Mutating a nanobody against a DUF4258 protein

The target is a DUF4258 domain-containing protein from Actinomycetota, possibly one domain of a longer chain.

Target sequence: MTADYNFTVAGLRRVLSRDLSPAAVWQVLGSDRRVIRRADPYVLVIGISDTGDYLAVLVQPAGEDDGEDLGWDVVDARPLDEQEREAFNKITGRTP

Starting nanobody: EVQLVESGGGLVQAGGSLRLSCVASGIDLSISPMAWYRQPPGNERDWVATIFDDITSSADSVKGRFTVSRDNAKNTLYLQMNSLEPEDTATYYCWDILFRIWGQGTLVTVSS

Co-folded model of the target and the binder:
């Protein structure tokens, strides 16, 4: 099942303020080598963009409208620090 | 080696306040995704609050009474608990979401 993602207004502002492109966020969310963590009430998606940027992306369910699933809202994203990149590489088996 | 150590628990009367601390070693908590959980006696661990960067959320049962925060200079996560009720009696645990690491817990007992 292909998930639909949208930014909240605040989420897009946060992403742009960190000089991250929305395209990099979409690339992480669509990556086949992702690490997913429950971060109640959110879900945390961690991956690498097509340009090699390691990102943590915070999403939440967008809810429903008239029975139709509205998909997921991206509420924030940020780069990983060095320790987080090392943890991701160990979890996924990636060699730096 | 990543370790999380909670402190600040104890016996407090209903209506009182308490601040729990979770000190991390081996990781930088300044932006790490973290959470607080609690385990009442004889029950499962329940989610209490989450912090990701500067975004926070808390369970409905504690909303308005408990606040999660962190102090980057001390590499410490906090849980400020106000207006405590006997139902808040539990062992409180901090949790690092990315590294999936629990602290050892700190007991909070709220008496009437």
């Amino acid at each position: 099942m292909t998930a639909d993602y949208n930014f909240t207004v605040a989420g897009l502002r946060r992403v742009l303020s960190r000089d991250l492109s929305p395209a990099a966020v979409w690339q992480v969310l669509g990556s086949d080598r992702r690490v997913i963590r429950r971060a109640d009430p959110y879900v945390l998606v961690i991956g690498i963009s097509d340009t090699g940027d390691y990102l943590a992306v915070l999403v939440q369910p967008a809810g429903e409208d008239d029975g139709e699933d509205l998909g997921w809202d991206v509420v924030d994203a940020r780069p990983l620090d060095e320790q987080e990149r090392e943890a991701f590489n160990k979890i996924t088996g990636r060699t730096p | 080696e990543v370790q999380l150590v909670e402190s600040g628990g104890g016996l407090v009367q209903a209506g009182g306040s308490l601040r729990l601390s979770c000190v991390a070693s081996g990781i930088d908590l300044s932006i790490s995704p973290m959470a607080w959980y609690r385990q009442p006696p004889g029950n499962e661990r329940d989610w209490v609050a989450t912090i990701f960067d500067d975004i926070t959320s808390s369970a409905d049962s504690v909303k308005g009474r408990f606040t999660v925060s962190r102090d980057n200079a001390k590499n410490t996560l906090y849980l400020q608990m106000n207006s405590l009720e006997p139902e808040d009696t539990a062992t409180y645990y901090c949790w690092d979401i990315l590294f999936r690491i629990w602290g050892q817990g700190t007991l909070v007992t709220v008496s009437s």

The site on the target spans strand residues such as R37, Y42, L44, I46, L58, D76 and R78, the loop residues D40, P41, L80 and D81, and helical positions including R14, R18, Q83 and E84. All structures here are modeled, and every binding effect is a prediction rather than a measurement.

Numbering runs sequentially along each chain, without an antibody scheme. All mutations are in the nanobody. Each mutant is compared with the parent, the best design so far, and its mutations are kept only if it becomes the new parent.

1. Problem: Is the I31T, F52Q, L98Q mutant predicted to bind worse than the parent? Solution: Yes, far worse, with no reliable pose. In the parent, I31 (CDR1) rests on target R78, F52 (CDR2) covers target L44, A56, L58, D76 and R78, and L98 (CDR3) meets target I46 and E84. Making all three polar probably sacrifices hydrophobic burial.

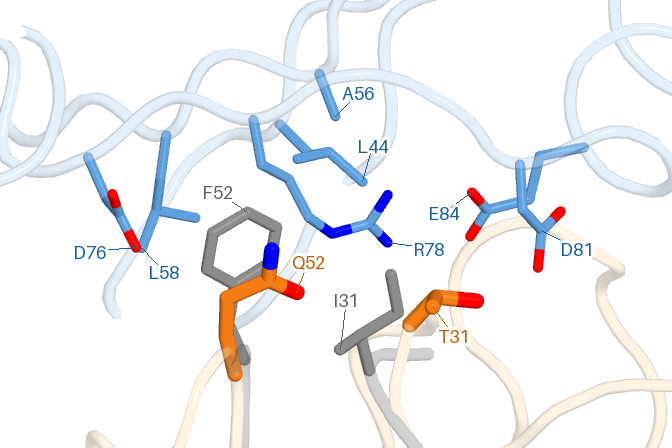
F52Q and I31T overlaid on the parent's pose near target L44, L58 and R78, with old side chains gray, new ones orange and target residues blue. Here and below, any dashes link polar atoms that lie close in one sampled model; only those that persist from model to model count as bonds in the text.

2. Problem: What is your best estimate of how S32E, T50A and R100K affect binding? Solution: They weaken it greatly, by this estimate, and placement becomes uncertain. Alanine cannot make T50's hydrogen bond to the target's D40 backbone. S32 only grazes target R78 and E84, where glutamate would face mixed charges, while lysine retains a positive charge beside target R37.

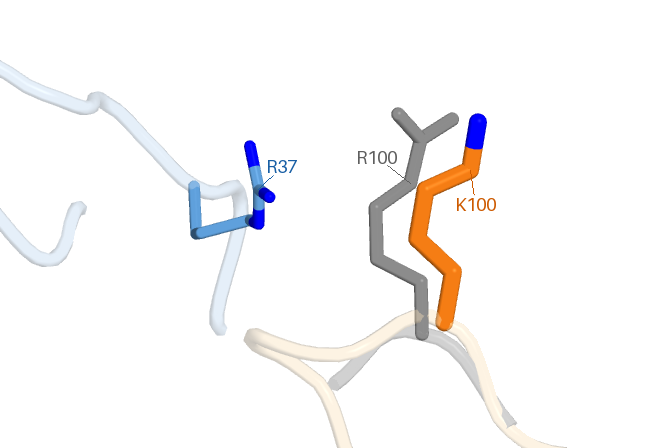
R100K overlaid on the parent's pose beside target R37.

3. Problem: Do T50A, F99M and R100K improve predicted binding? Solution: No, they make it much worse, leaving no dependable pose. Methionine replaces a CDR3 ring lying against target Q83 and A87. The recurrence of T50A and R100K casts suspicion on that pair without separating them.

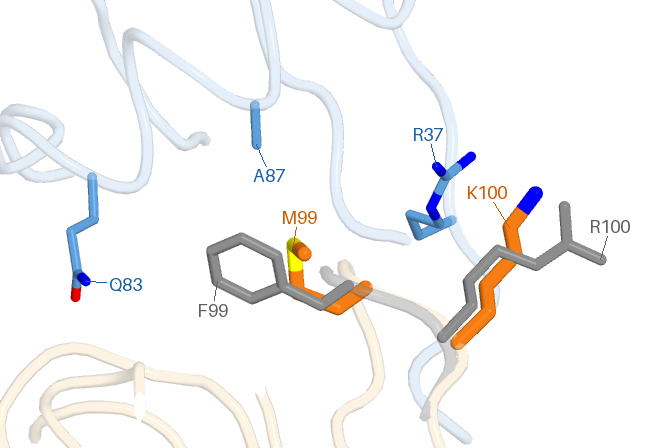
R100K and F99M overlaid on the parent's pose near target R37, Q83 and A87.

4. Problem: Would you expect T50S, T56S and S57M in CDR2 to hold the target more firmly? Solution: No, far less firmly in the model, which finds no convincing placement. Serine keeps the hydroxyl that T50 offers target D40, so that group alone may not suffice. T56 scarcely reaches target Y42, but methionine could crowd S57's spot against target P41 and Y42.

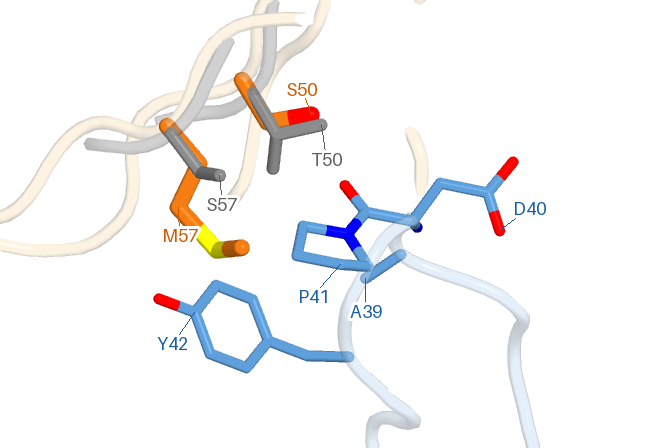
S57M and T50S overlaid on the parent's pose along target A39 to Y42.

5. Problem: Is the F52W, I55Y mutant a poorer predicted binder than the parent? Solution: Yes, much poorer, and its pose is unreliable. F52 already sits among five target residues, and I55 lies against target R14, Y42 and D76. Enlarging both may exceed the available room.

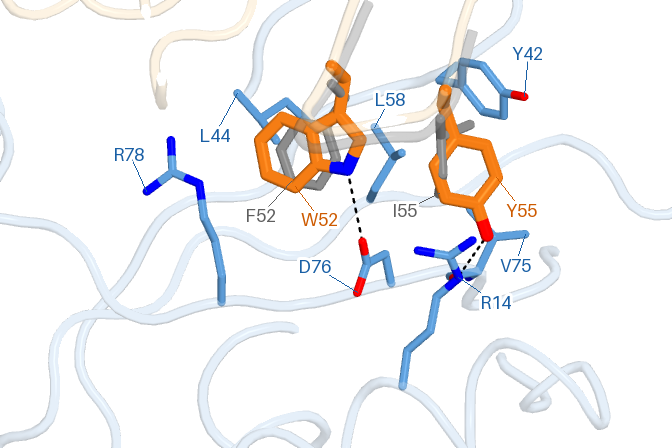
F52W and I55Y near target R14, Y42, L44, L58 and D76.

6. Problem: Would you estimate that D28N, D54S and S57N strengthen, weaken or preserve binding? Solution: They strengthen it, by this estimate, giving a new parent. Two acids disappear from beside target acids: D28 near D81, and D54 near D76. N57 adds a hydrogen bond to target Y42. Together these changes apparently outweigh losing D54's salt bridge to target R14 and D28's backbone hydrogen bond to target Q83.

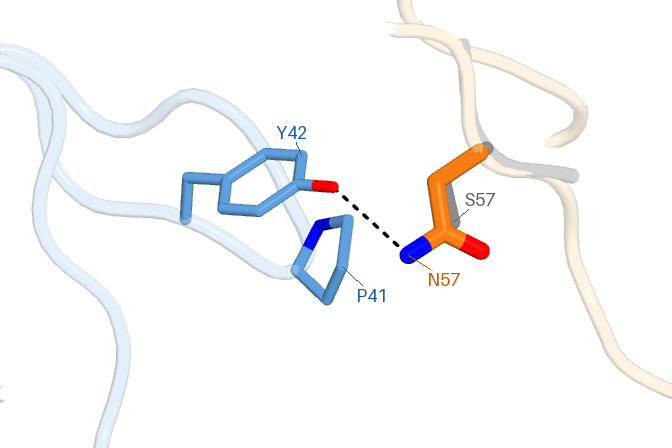
S57N beside target P41 and Y42.

7. Problem: Do P33W and D53H improve modeled binding? Solution: No, it becomes far worse, with no trustworthy pose. Tryptophan may be too bulky where the compact P33 touches target L44. Histidine removes D53's charge conflict with target D76, but also gives up the acid that pairs with target R18.

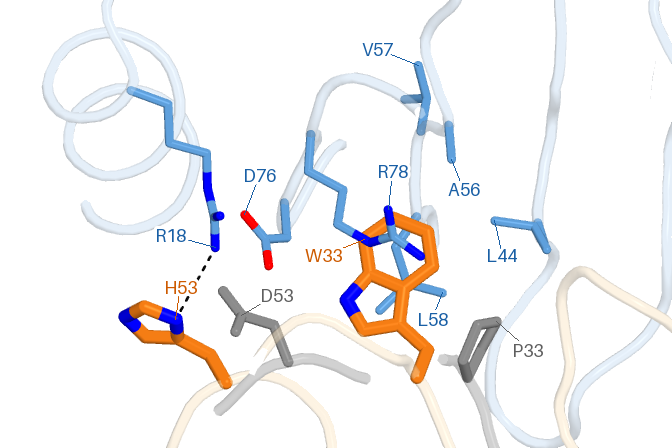
P33W and D53H near target R18, L44, D76 and R78.

8. Problem: I'm curious whether I97V and L98F in CDR3 leave the target more firmly bound. Solution: Yes, more firmly by prediction, and this mutant becomes the parent. F98 keeps the backbone hydrogen bond to target R37 and the contacts with target I46 and E84, while also reaching target L80. V97 still touches target R37 and A39, though its backbone hydrogen bond to R37 goes, as does F52's contact with target A56. Broader coverage by the ring is a plausible cause, but it is not tested alone.

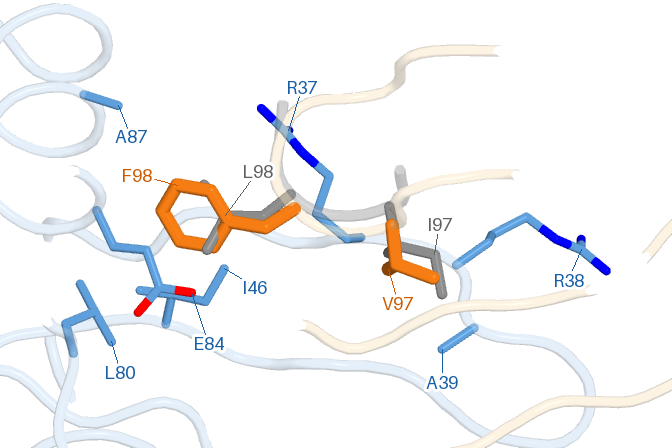
L98F and I97V among target R37, A39, I46, L80 and E84.

9. Problem: Is the L29N, P33D, S58Y mutant expected to bind worse than the parent? Solution: No, it is about equivalent, so the parent stays. D33 trades proline's contact with target L44 for a salt bridge to target R78, and N29 newly reaches target D81. Meanwhile, the nanobody's I31 loses its hold on R78, so gains and losses may cancel. Position 58 makes no lasting contact either way.

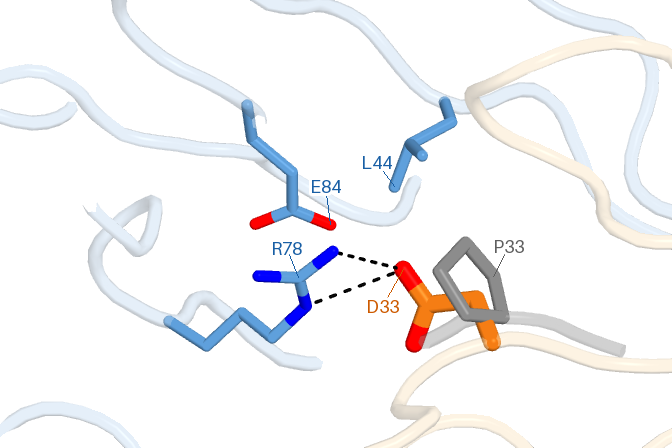
P33D near target L44, R78 and E84.

10. Problem: By your estimate, do T56I and N57A strengthen, weaken or preserve binding? Solution: They roughly preserve predicted binding, and the parent is retained. A57 still touches target P41 and Y42 without asparagine's hydrogen bond, and I56 has no steady partner. That bond therefore seems dispensable.

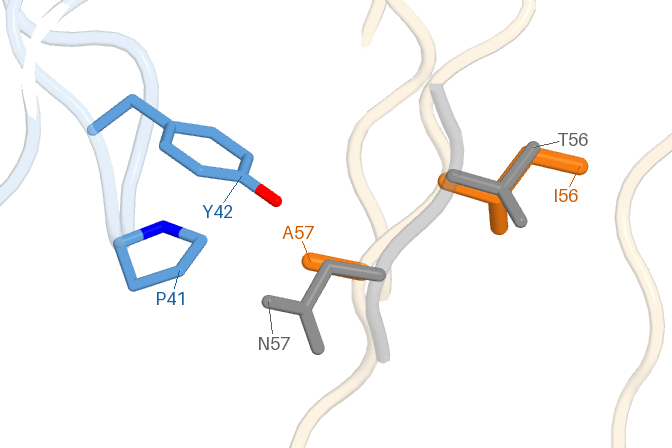
N57A and T56I beside target P41 and Y42.

11. Problem: Do L29N, P33D and V97A improve predicted binding? Solution: Yes, and they are carried forward. D33 now both bridges to target R78 and touches target L44, while N29 hydrogen-bonds to target D81. A97 keeps target A39 but releases R37. Elsewhere, nanobody S32 replaces I31 against target R78, framework Y37 gains target D40, and F99 loses target A87. Compared with mutant 9, the benefit could come from adding V97A, omitting S58Y, or both.

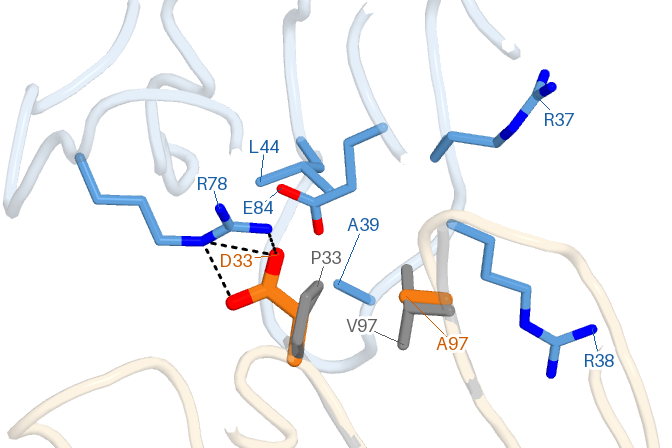
V97A and P33D near target R37, A39, L44 and R78.

12. Problem: Do you expect S58Y and R100D to secure the target more firmly than the parent does? Solution: No, less firmly in the model. Aspartate removes a like-charge pairing with target R37 but forms no salt bridge, and Y58 again finds no steady partner. Nanobody Y37 loses target D40, and F52 shifts from target L44 toward A39 and Y42. This rearrangement may account for the decline.

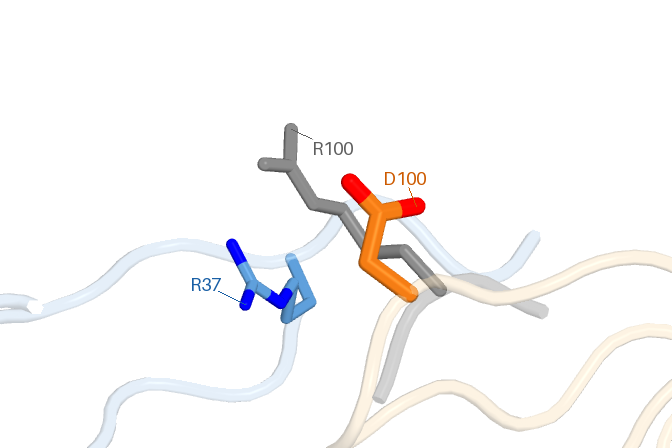
R100D beside target R37.

13. Problem: Is the F52E, N57S, F98Y mutant predicted to be worse at binding? Solution: Yes, far worse, and it cannot be placed with confidence. Glutamate would bring a charge against target L44 and L58, close to the acidic D76, which is likely costly. Tyrosine adds a hydroxyl to the ring lying against target I46 and L80, and serine undoes the earlier mutation beside target Y42.

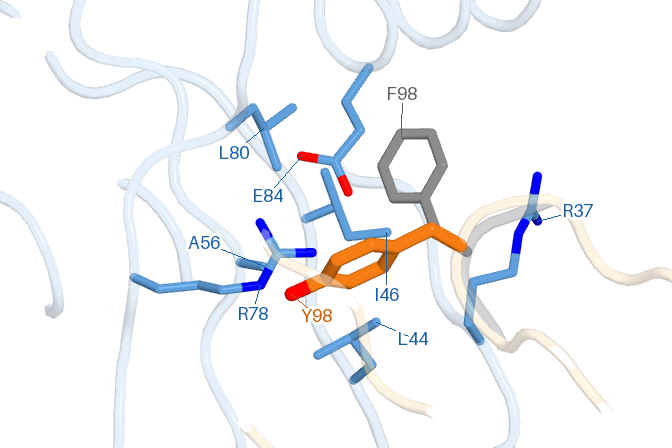
F98Y overlaid on the parent's pose near target I46, L80 and E84.

14. Problem: What would you estimate G26A, T50I and F52L do to binding? Solution: They weaken it sharply, by this estimate, leaving the pose unresolved. Isoleucine has no hydroxyl for the target's D40 backbone, and leucine lacks F52's broad, flat face. Alanine may also restrict CDR1 where G26's backbone hydrogen-bonds to target Q83.

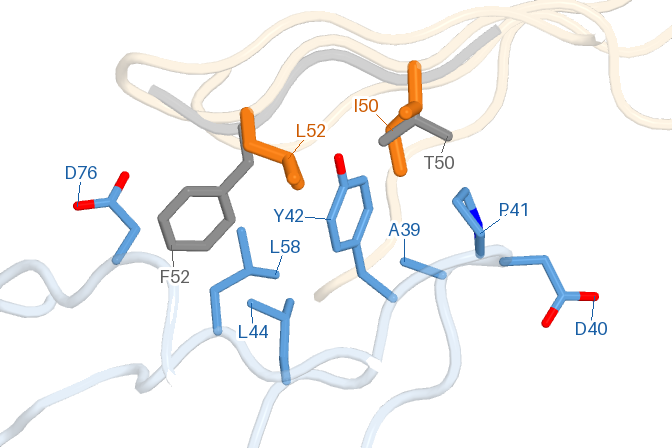
F52L and T50I near target D40, Y42, L44 and L58.

15. Problem: Do G26T, I55E and F98I improve computed binding? Solution: No, it is much worse, without a credible pose. Glutamate could attract target R14, but it replaces a hydrophobic contact with target Y42 and V75 and approaches D76. Isoleucine may cover less of target I46 and L80 than F98 does, and the flexible G26 is lost too.

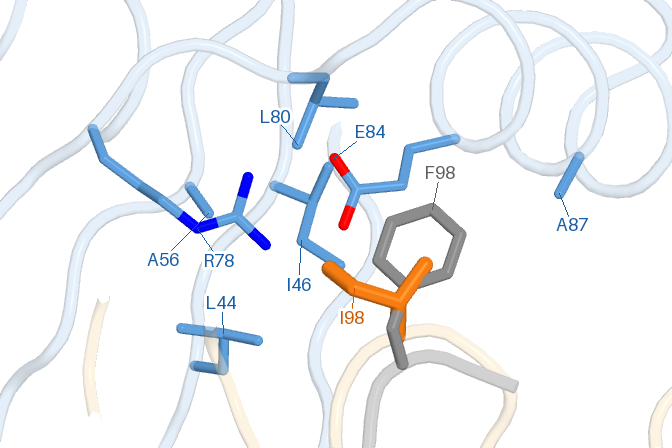
F98I near target I46, L80 and E84.

16. Problem: I wonder whether G26L and F52Y leave the target held more firmly. Solution: No, the predicted hold is far weaker. Yet L26 keeps the backbone hydrogen bond to target Q83, and Y52 keeps phenylalanine's contacts while adding a hydrogen bond to the target's A56 backbone. The contacts do not explain the loss, although backbone strain or the cost of burying a hydroxyl could contribute.

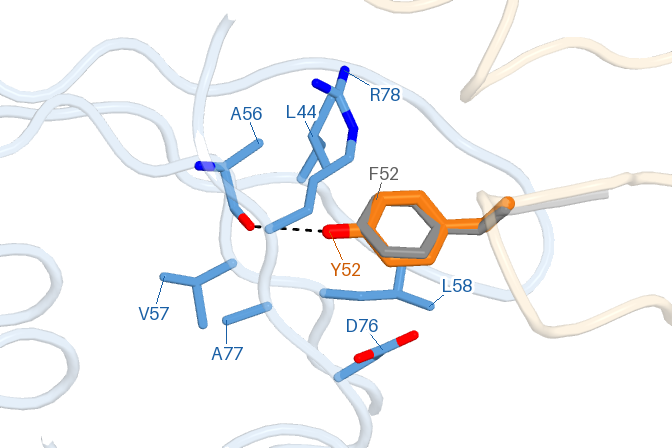
F52Y among target L44, A56, L58, D76 and R78.

17. Problem: Is the I55L, R100S mutant worse than the parent in predicted binding? Solution: No, it is roughly equivalent, and it is not adopted. S100 replaces the like-charge pairing with a hydrogen bond to target R37. L55 keeps target R14 and Y42 but loses V75 and D76, and nanobody S54 loses a hydrogen bond it has by now formed with target R18. These changes may offset one another.

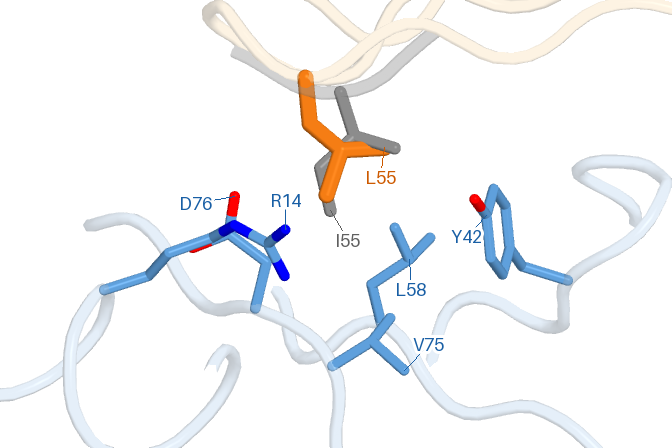
I55L near target R14, Y42, V75 and D76.

The best design is mutant 11, which differs from the start by D28N, L29N, P33D, D54S, S57N, I97A and L98F. It is predicted to bind far better than the start, with moderate confidence in its modeled interface.

Final nanobody: EVQLVESGGGLVQAGGSLRLSCVASGINNSISDMAWYRQPPGNERDWVATIFDSITNSADSVKGRFTVSRDNAKNTLYLQMNSLEPEDTATYYCWDAFFRIWGQGTLVTVSS

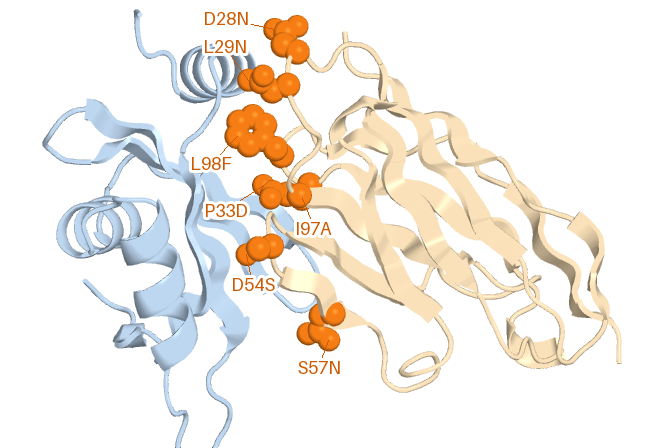
The final complex, with the target pale blue, the nanobody pale orange and side chains that differ from the start as orange spheres.

For this target, the predictions favor two nanobody phenylalanines: F52 over the target's L44 and L58, and F98 against its I46 and L80. They also favor a medium-sized aliphatic residue at 55 against target Y42, and accommodate a small one at 97 beside target A39. Around these, the preferred design pairs D33 with target R78 and D53 with target R18, and directs T50's hydroxyl to the target's D40 backbone. It has neutral polar residues at 28 and 29 near target D81, and at 54 near target D76. Positions 56, 57 and 100 appear to tolerate some change.

The predictions argue against replacing G26, T50 or F52, since every such mutant fares far worse, and suggest caution with bulk at 33 or 55 and polar groups at 98. Because mutations always come in groups, these preferences for individual positions remain inferences.